# Editing a helical minibinder against arsenate reductase

The surface covered by the binder lay mostly on helices of arsenate reductase from Alteromonadaceae. It combined a nonpolar patch of phenylalanine, valine and leucine side chains with a border of polar and charged residues.

Target sequence: MSTAVFYHNPKCSKSRQILAFVREQVEEVKVIEYIKNPRSKLELEDIYKKLDILSTHQMIRDQEDEFSKAGLSETSKDDDVLAAIAKYPRLLERPIVVYKNRAAIGRNLDHVVALLLN

Starting binder sequence: SNLSPEEQAEERRLRQRFINLLQRILKELMAMLREAIRAGASEARIQQIRDIIKITIDMLNELFPAQAAAEAAQ

Backbone model:
């Protein structure tokens, strides 16, 4: 039995839409409201590894005021980006789905479907 | 669009029903794909199922921006 872990922002319409889809596909979904319950840097590092993306800049919302408030720029190192997300949870791109030791950013339905088919 | 509020509400209801149907179809297609792989189906058969999955995803993607606007009221 495999559980999906879903990093959710209920104020985001895309996050709500993809959560509904994921719940149709797997029996057990653990929902984490990461704004209310901020994730540690260690957990964010684990998510980054499972996403298998080129850099942490692909998992951060650089249009948020917190991006500059955290002192980040386009050249910030991954470690600094992850630390900033831990401090300012709104910086995390959403939703994120973790399933069978892999993850996908749920703004692309193709990636979510590929994840859930493993 | 020149739709009345009532016509707009009906359009949103129909769109949501279509989204729900497509998601159910996608679930069944994903189950079919898993079974075809497990049973050792031909590469051509597996690719046919993948192609239909892609079409279904594309249809859902066309509906998501409109659905996001409709859900702002919820």
């Amino acid at each position: 039995m495999s559980t999906a872990v879903f990093y959710h922002n209920p104020k985001c319409s895309k996050s709500r839409q993809i959560l509904a889809f994921v719940r149709e596909q797997v029996e057990e979904v653990k929902v984490i409201e990461y704004i209310k319950n901020p994730r540690s840097k260690l957990e964010l590092e684990d998510i980054y590894k499972k996403l298998d993306i080129l850099s942490t800049h692909q998992m951060i919302r650089d249009q948020e005021d917190e991006f500059s408030k955290a002192g980040l720029s386009e050249t910030s190192k991954d470690d600094d980006v992850l630390a900033a997300i831990a401090k300012y949870p709104r910086l995390l791109e959403r939703p994120i789905v973790v399933y069978k030791n892999r993850a996908a950013i749920g703004r692309n339905l193709d990636h979510v479907v590929a994840l859930l088919l493993n | 669009s020149n739709l009345s509020p009532e016509e707009q509400a009906e359009e949103r209801r129909l769109r949501q029903r279509f989204i729900n149907l497509l998601q159910r179809i996608l679930k069944e297609l994903m189950a079919m794909l898993r079974e075809a792989i497990r049973a050792g189906a031909s590469e051509a058969r597996i690719q046919q199922i993948r192609d239909i999955i892609k079409i279904t995803i594309d249809m859902l993607n066309e509906l998501f921006p409109a659905q996001a606007a409709a859900e702002a009221a919820q």

All structures and binding outcomes described here were computed by a structure prediction model, not measured.

The 74-residue binder met this surface with two helices. On helix 1, Gln23 and Leu26 rested against target Phe21, while Met30, Leu33 and Arg34 covered the target's C-terminal end around Leu117. On helix 2, Ile57 and Leu60 lay against target Leu109. Each round edited the best design so far, called the baseline, and was compared with it.

## Round 1: L26R + F64L

In the starting binder, Leu26 touched target Phe21, and Phe64 on helix 2 lay against target Gln17, with a backbone hydrogen bond to it. Replacing both was predicted to destabilize the complex severely. The variant had no reliable docked position, so its contacts were unknown. A charged arginine beside a nonpolar patch was a plausible cause, since burying a charge strips away its water, but the two edits were not separated.

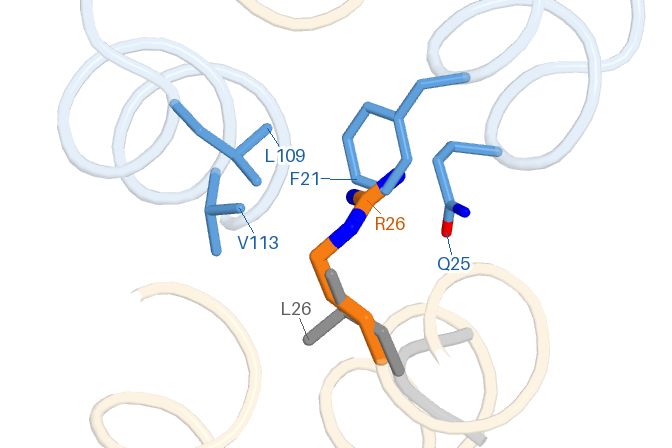
L26R laid onto the baseline pose, with the old side chain in gray, the new one in orange, and target Phe21, Gln25, Leu109 and Val113 in blue. These views use one predicted model apiece and draw its polar contacts as dashes; the description keeps to bonds found in a majority of the models.

## Round 2: K27H + K54I + E71L

Three charged binder residues were replaced. Lys27 on helix 1 had touched target Gln25; on helix 2, Lys54 had formed a salt bridge with target Asp110, and Glu71 had no consistent partner. Predicted binding was weaker, and the binder could not be placed with confidence. Losing the salt bridge may have contributed, although either of the other edits could also have mattered.

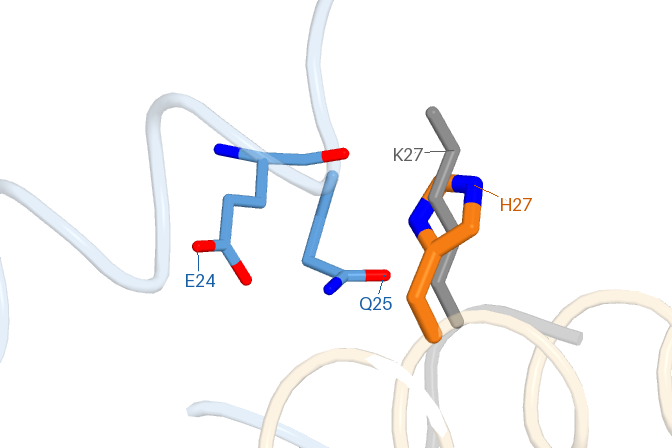
K27H beside target Glu24 and Gln25.

## Round 3: I53F + A68Q

Both edits fell on helix 2, where Ile53 only grazed target Val113 and Ala68 just reached target Ser13 and Gln17. Predicted affinity was much lower, and no dependable arrangement emerged. Such marginal contacts did not explain the loss. One possibility was that the bulkier phenylalanine disturbed packing between the binder's own helices.

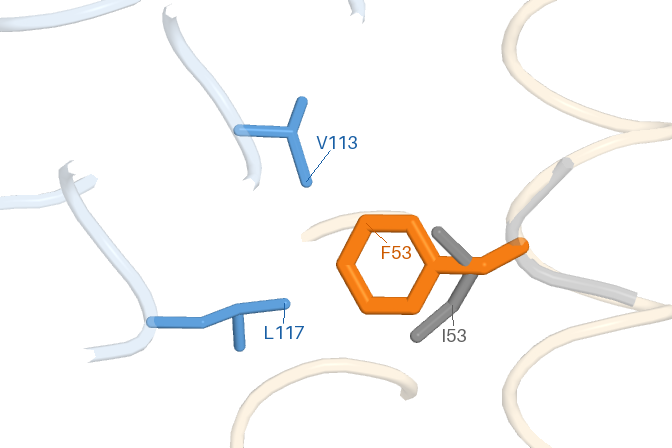
I53F laid onto the baseline pose, near target Val113 and Leu117.

## Round 4: K27Y + F64T

Binder Lys27, next to target Gln25, became aromatic, while binder Phe64, next to target Gln17, became small and polar. The pair was predicted to be deleterious and left the binder's placement uncertain. Threonine offers less nonpolar surface than phenylalanine and is a relatively poor helix former, which might account for part of the result.

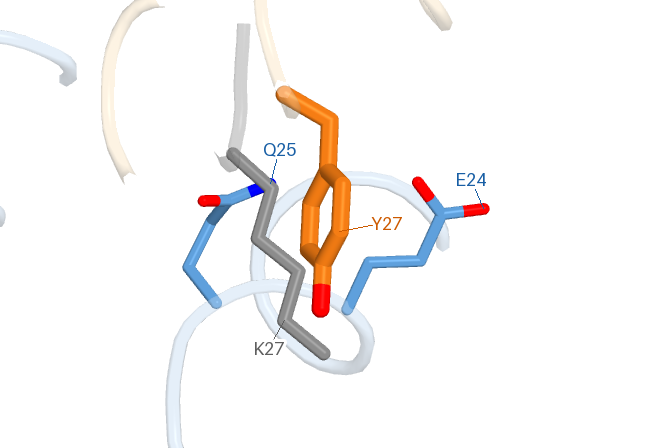
K27Y with target Glu24 and Gln25.

## Round 5: K27N + E71T

Asparagine replaced binder Lys27 at its contact with target Gln25, and threonine replaced the unpartnered binder Glu71. The combination was predicted to be neutral, so the starting design remained the baseline.

The binder shifted on the target. Its Asn27 touched target Glu24 and hydrogen-bonded to Gln25, and its Phe64 reached target Ser13 and Lys14, but its Arg34 lost a hydrogen bond to the backbone of target Leu116. These gains and losses may have cancelled.

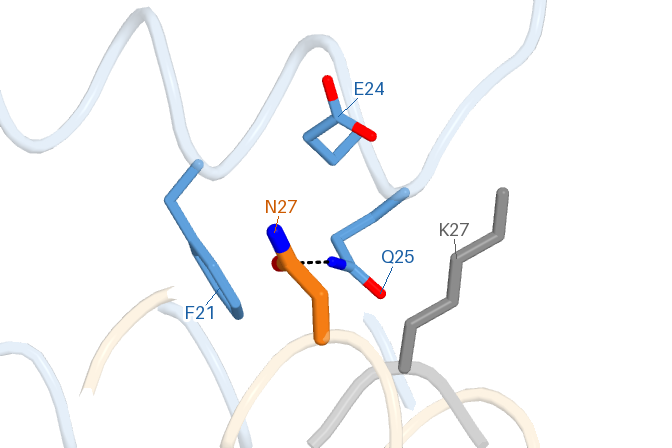
K27N among target Phe21, Glu24 and Gln25.

## Round 6: K27R + F64I + E71D

Each edit kept the broad character of a binder residue: positive for Lys27 beside target Gln25, nonpolar for Phe64 beside target Gln17, and negative for the free Glu71. Predicted affinity was essentially unchanged, and the edits were not kept.

Binder Arg27 lay along target Glu24 and Gln25, Ile64 met target Lys14, and Asp71 brushed target Ser13. Binder Gln16 also gained a hydrogen bond to target Gln17. An aromatic ring at position 64 therefore seemed dispensable, at least in this combination.

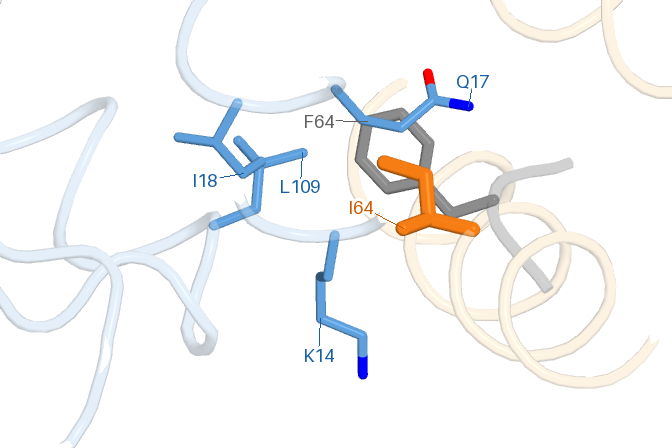
F64I with target Lys14, Gln17, Ile18 and Leu109.

## Round 7: K54R + I57R + N61L

These edits ran along one face of helix 2. Lys54 had paired with target Asp110, Ile57 had nestled against target Leu109, Asp110 and Val113, and Asn61 had skimmed target Leu109. Predicted binding was far weaker, with no trustworthy pose. I57R was the likeliest culprit, since it put a long, charged side chain into a largely nonpolar contact, but its effect was not isolated.

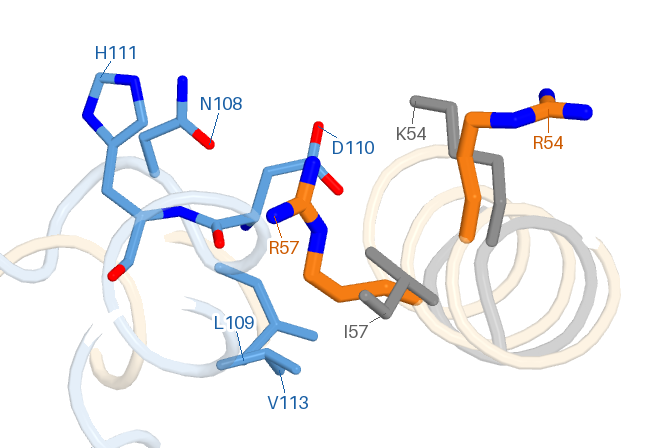
I57R and K54R laid onto the baseline pose, facing target Asn108, Leu109, Asp110, His111 and Val113.

## Round 8: Q23F + A68E

Binder Gln23 had rested on target Phe21, and binder Ala68 had made only glancing contact with target Ser13 and Gln17. The edits were predicted to stabilize the complex greatly, and both entered the baseline.

Phe23 touched target Phe21 and Leu109, spanning two target helices, while Glu68 formed a salt bridge with target Lys14. Elsewhere in the binder, Leu26 reached target Val113, Gln16 hydrogen-bonded to target Gln17, Phe64 moved its packing from target Gln17 to Lys14, and Lys54 lost its salt bridge. Fuller burial of the nonpolar patch and a complementary charge at its border were both reasonable explanations, and neither edit could take sole credit.

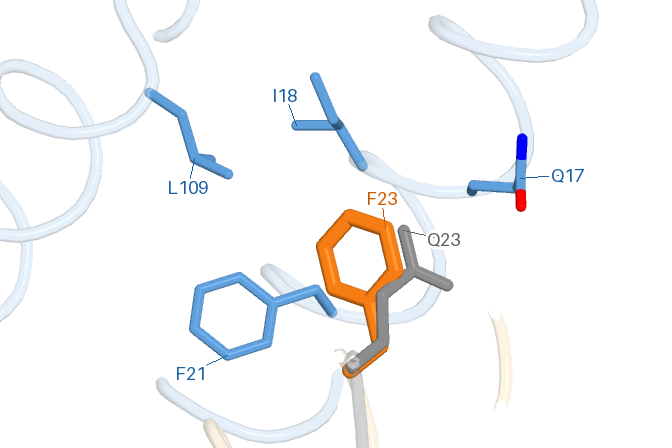
Q23F, with the old binder laid onto the new pose, near target Gln17, Ile18, Phe21 and Leu109.

## Round 9: K27H + R34H

In the new baseline, binder Lys27 touched target Glu24. Binder Arg34 lay against target Leu117 and hydrogen-bonded to target Gln25 and the Leu116 backbone. With histidine at both positions, predicted affinity was lower.

His27 kept the contact with target Glu24 and added a hydrogen bond to Gln25, whereas His34 had no lasting contact. The loss probably arose at position 34, where histidine lacks the reach and multiple hydrogen-bond donors of arginine.

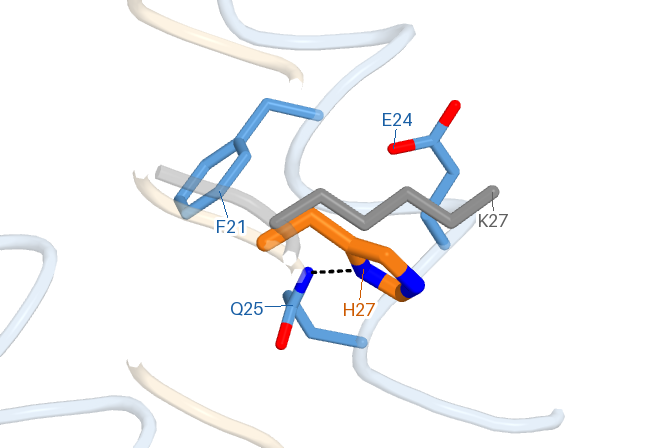
K27H near target Phe21, Glu24 and Gln25.

## Round 10: N20G + K27R

On helix 1, Asn20 had scarcely reached target Gln17, and Lys27 had leaned on target Glu24. Predicted binding stayed about the same, and the baseline was retained.

Gly20 made no regular contact, and Arg27 formed a salt bridge with target Glu24. Binder Gln67 replaced Gln16 as the hydrogen-bond partner of target Gln17. The salt bridge may have been worth little in competition with water, or the flexibility of glycine in a helix may have offset it.

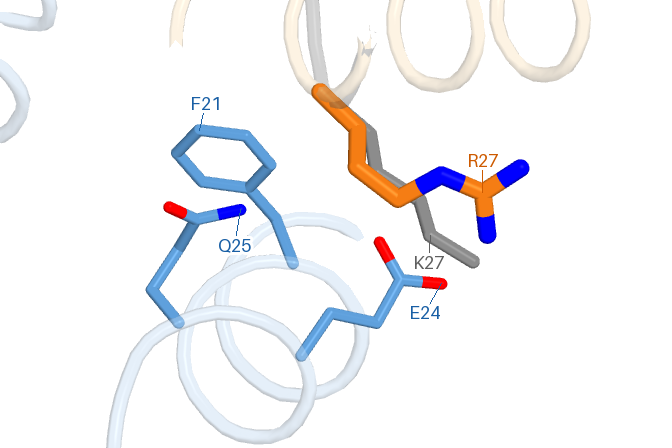
K27R alongside target Phe21, Glu24 and Gln25.

## Round 11: Q16Y + I57R

Binder Gln16 had supplied a hydrogen bond to target Gln17, and binder Ile57 had covered target Leu109, Asp110 and Val113. This pair was predicted to be strongly deleterious, and the docking became unreliable. Arg57 had now accompanied a large loss with different partner edits, suggesting that nearby target Asp110 could not compensate for a charge placed against leucine and valine.

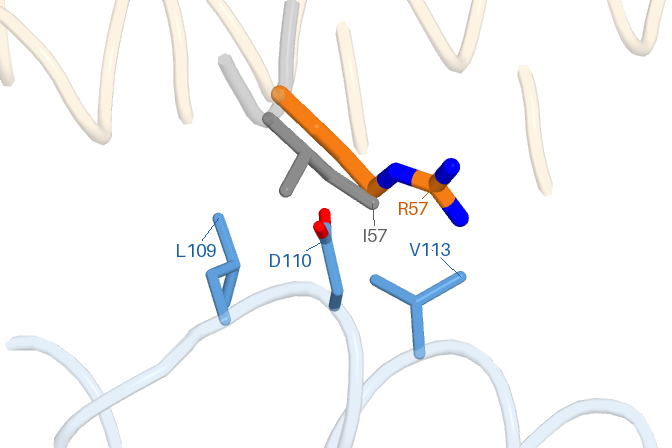
I57R opposite target Leu109, Asp110 and Val113.

## Round 12: I57V + N61D + E68Y

On helix 2, Ile57 had contacted target Leu109, Asp110 and Val113, Asn61 had grazed target Arg107 and Leu109, and Glu68 had paired with target Lys14. The predicted effect was neutral, and none of the edits was carried forward.

The shorter Val57 no longer reached target Val113, and Asp61 sat near the like charge of target Asp110. Tyr68 gave up the salt bridge but touched target Ser13 and Lys14 and hydrogen-bonded to Gln17. Binder Phe64 also met target Ile18, and binder Glu71 hydrogen-bonded to the backbone of target Ser13. These additions plausibly balanced the costs.

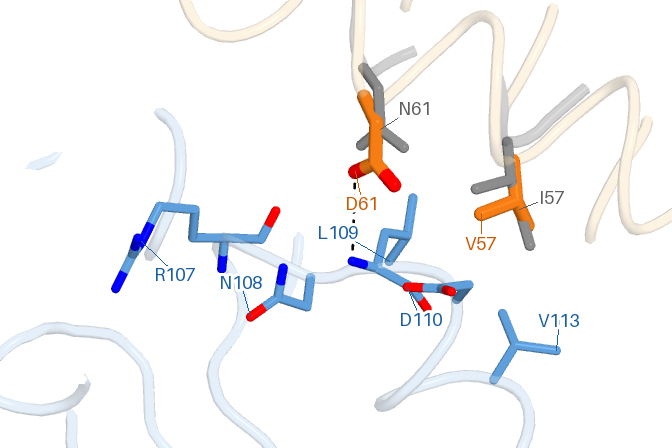
I57V and N61D with target Arg107, Asn108, Leu109, Asp110 and Val113.

## Round 13: L26Y + M30I

Both helix 1 residues had touched target Phe21 and Val113, and Met30 had also extended to target Gln25 and Leu117. The complex was predicted to be much less stable, and no clear binding position was found. Shape was a likely problem: tyrosine is larger than leucine, and isoleucine, branched near the backbone, cannot bend between neighbours as methionine can.

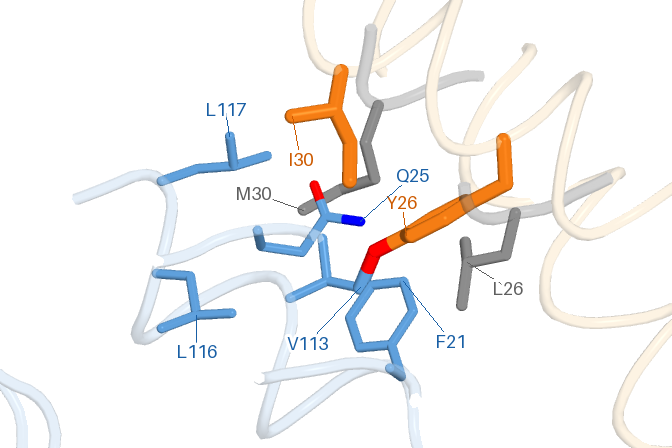
M30I and L26Y facing target Phe21, Gln25, Val113, Leu116 and Leu117.

## Round 14: R34S + I57K

Binder Arg34 had engaged target Gln25, Leu116 and Leu117, while binder Ile57 had sat against target Leu109, Asp110 and Val113. Predicted affinity fell sharply, and the pose was too uncertain to interpret. Both edits were suspect, as serine was probably too short to replace arginine, and lysine again brought a charge to position 57.

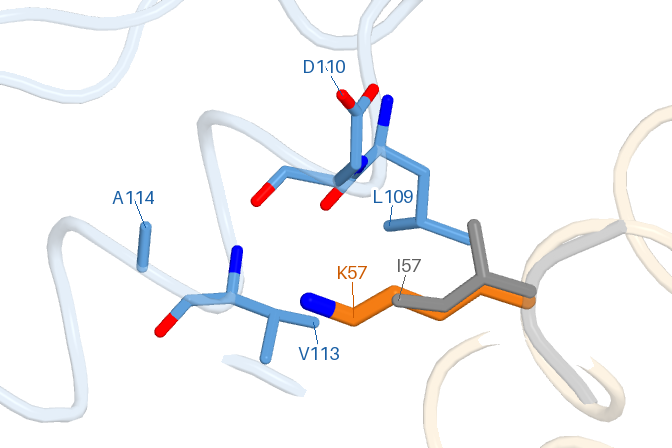
I57K laid onto the baseline pose, beside target Leu109, Asp110, Val113 and Ala114.

## Round 15: I19V + R34A

Two helix 1 side chains were shortened: Ile19, which lightly touched target Gln17, and Arg34, with its hydrogen bonds to target Gln25 and Leu116. Predicted binding was much weaker.

Val19 kept its faint contact, but Ala34 had no stable partner. Binder Lys27 lost contact with target Glu24, Leu33 left target Leu117, and Glu68 lost its salt bridge, although Phe64 regained target Gln17. The pattern suggested that Arg34 helped seat the whole binder, though I19V could have contributed.

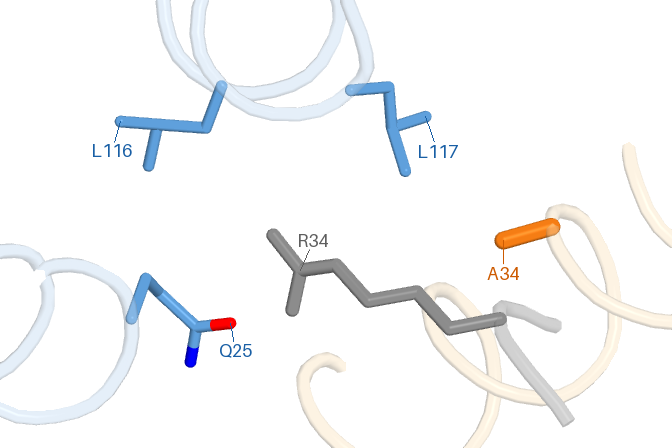
R34A near target Gln25, Leu116 and Leu117.

## Round 16: K27I + F64L

Binder Lys27 had touched target Glu24, and binder Phe64 had touched target Lys14. The edits were predicted to be beneficial, and both joined the baseline.

Ile27 contacted target Phe21 as well as Glu24, and Leu64 lay against target Gln17. Binder Glu71 gained a salt bridge with target Arg16, while binder Glu68 lost its bridge to target Lys14. Isoleucine may have extended the nonpolar cover over target Phe21, although the credit could not be divided. Because F64L had also appeared in round 1, this result pointed further toward L26R as the cause of that loss.

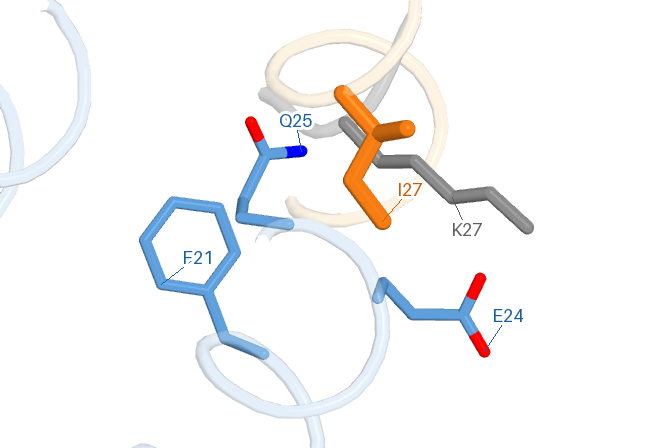
K27I with target Phe21, Glu24 and Gln25.

## Round 17: E10R + Q48E + I57L

Binder Glu10 on helix 1 and Gln48 on helix 2 had no persistent target contacts, whereas Ile57 lay on target Leu109, Asp110 and Val113. Predicted affinity was higher, and all three edits were kept.

Arg10 and Glu48 likewise found no steady partners, and Leu57 retained the neighbours of isoleucine. Binder Asn61 now hydrogen-bonded to target Asn108, Asp110 and the Leu109 backbone, while binder Leu64 left target Gln17 and binder Glu71 lost its salt bridge. Leucine may have let helix 2 settle differently, but indirect effects of the charge edits could not be excluded.

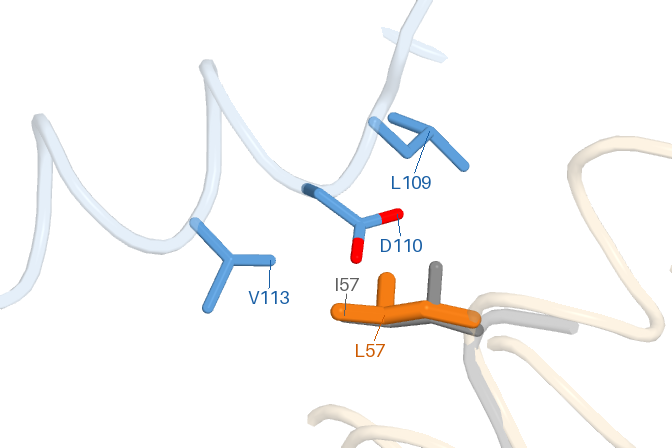
I57L against target Leu109, Asp110 and Val113.

## The resulting design and what the target favored

The best design overall carried E10R + Q23F + K27I + Q48E + I57L + F64L + A68E, and its predicted binding was far stronger than that of the starting design, with a confidently modelled interface.

Final binder sequence: SNLSPEEQARERRLRQRFINLLFRILIELMAMLREAIRAGASEARIQEIRDIIKITLDMLNELLPAQEAAEAAQ

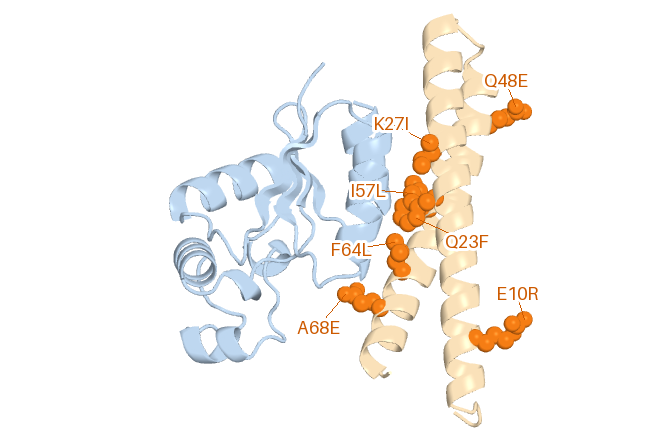
The final complex, with the target in pale blue, the binder in pale orange, and side chains that differ from the start as orange spheres.

The predictions favored a closely fitted nonpolar face over target Phe21, Leu109, Val113 and Leu117. Binder helix 1 supplied an aromatic Phe23, aliphatic Leu26, Ile27 and Leu33, and a flexible Met30. Helix 2 supplied Leu57, Leu60 and Leu64, with isoleucine or valine also tolerated at 57.

Around this core, the predictions favored a long hydrogen-bond donor, binder Arg34, reaching target Gln25 and the Leu116 backbone, and a neutral amide, binder Asn61, beside target Asn108 and Asp110. Peripheral salt bridges seemed more interchangeable: in the final model, binder Glu68 paired with target Arg94, and binder Lys54 again paired with target Asp110.

The changes to avoid, as inferred from edits made in combination, were above all a positive charge at binder position 57 and a shorter side chain at 34. On thinner evidence, the predictions also disfavored arginine or tyrosine at 26, isoleucine at 30 and phenylalanine at 53.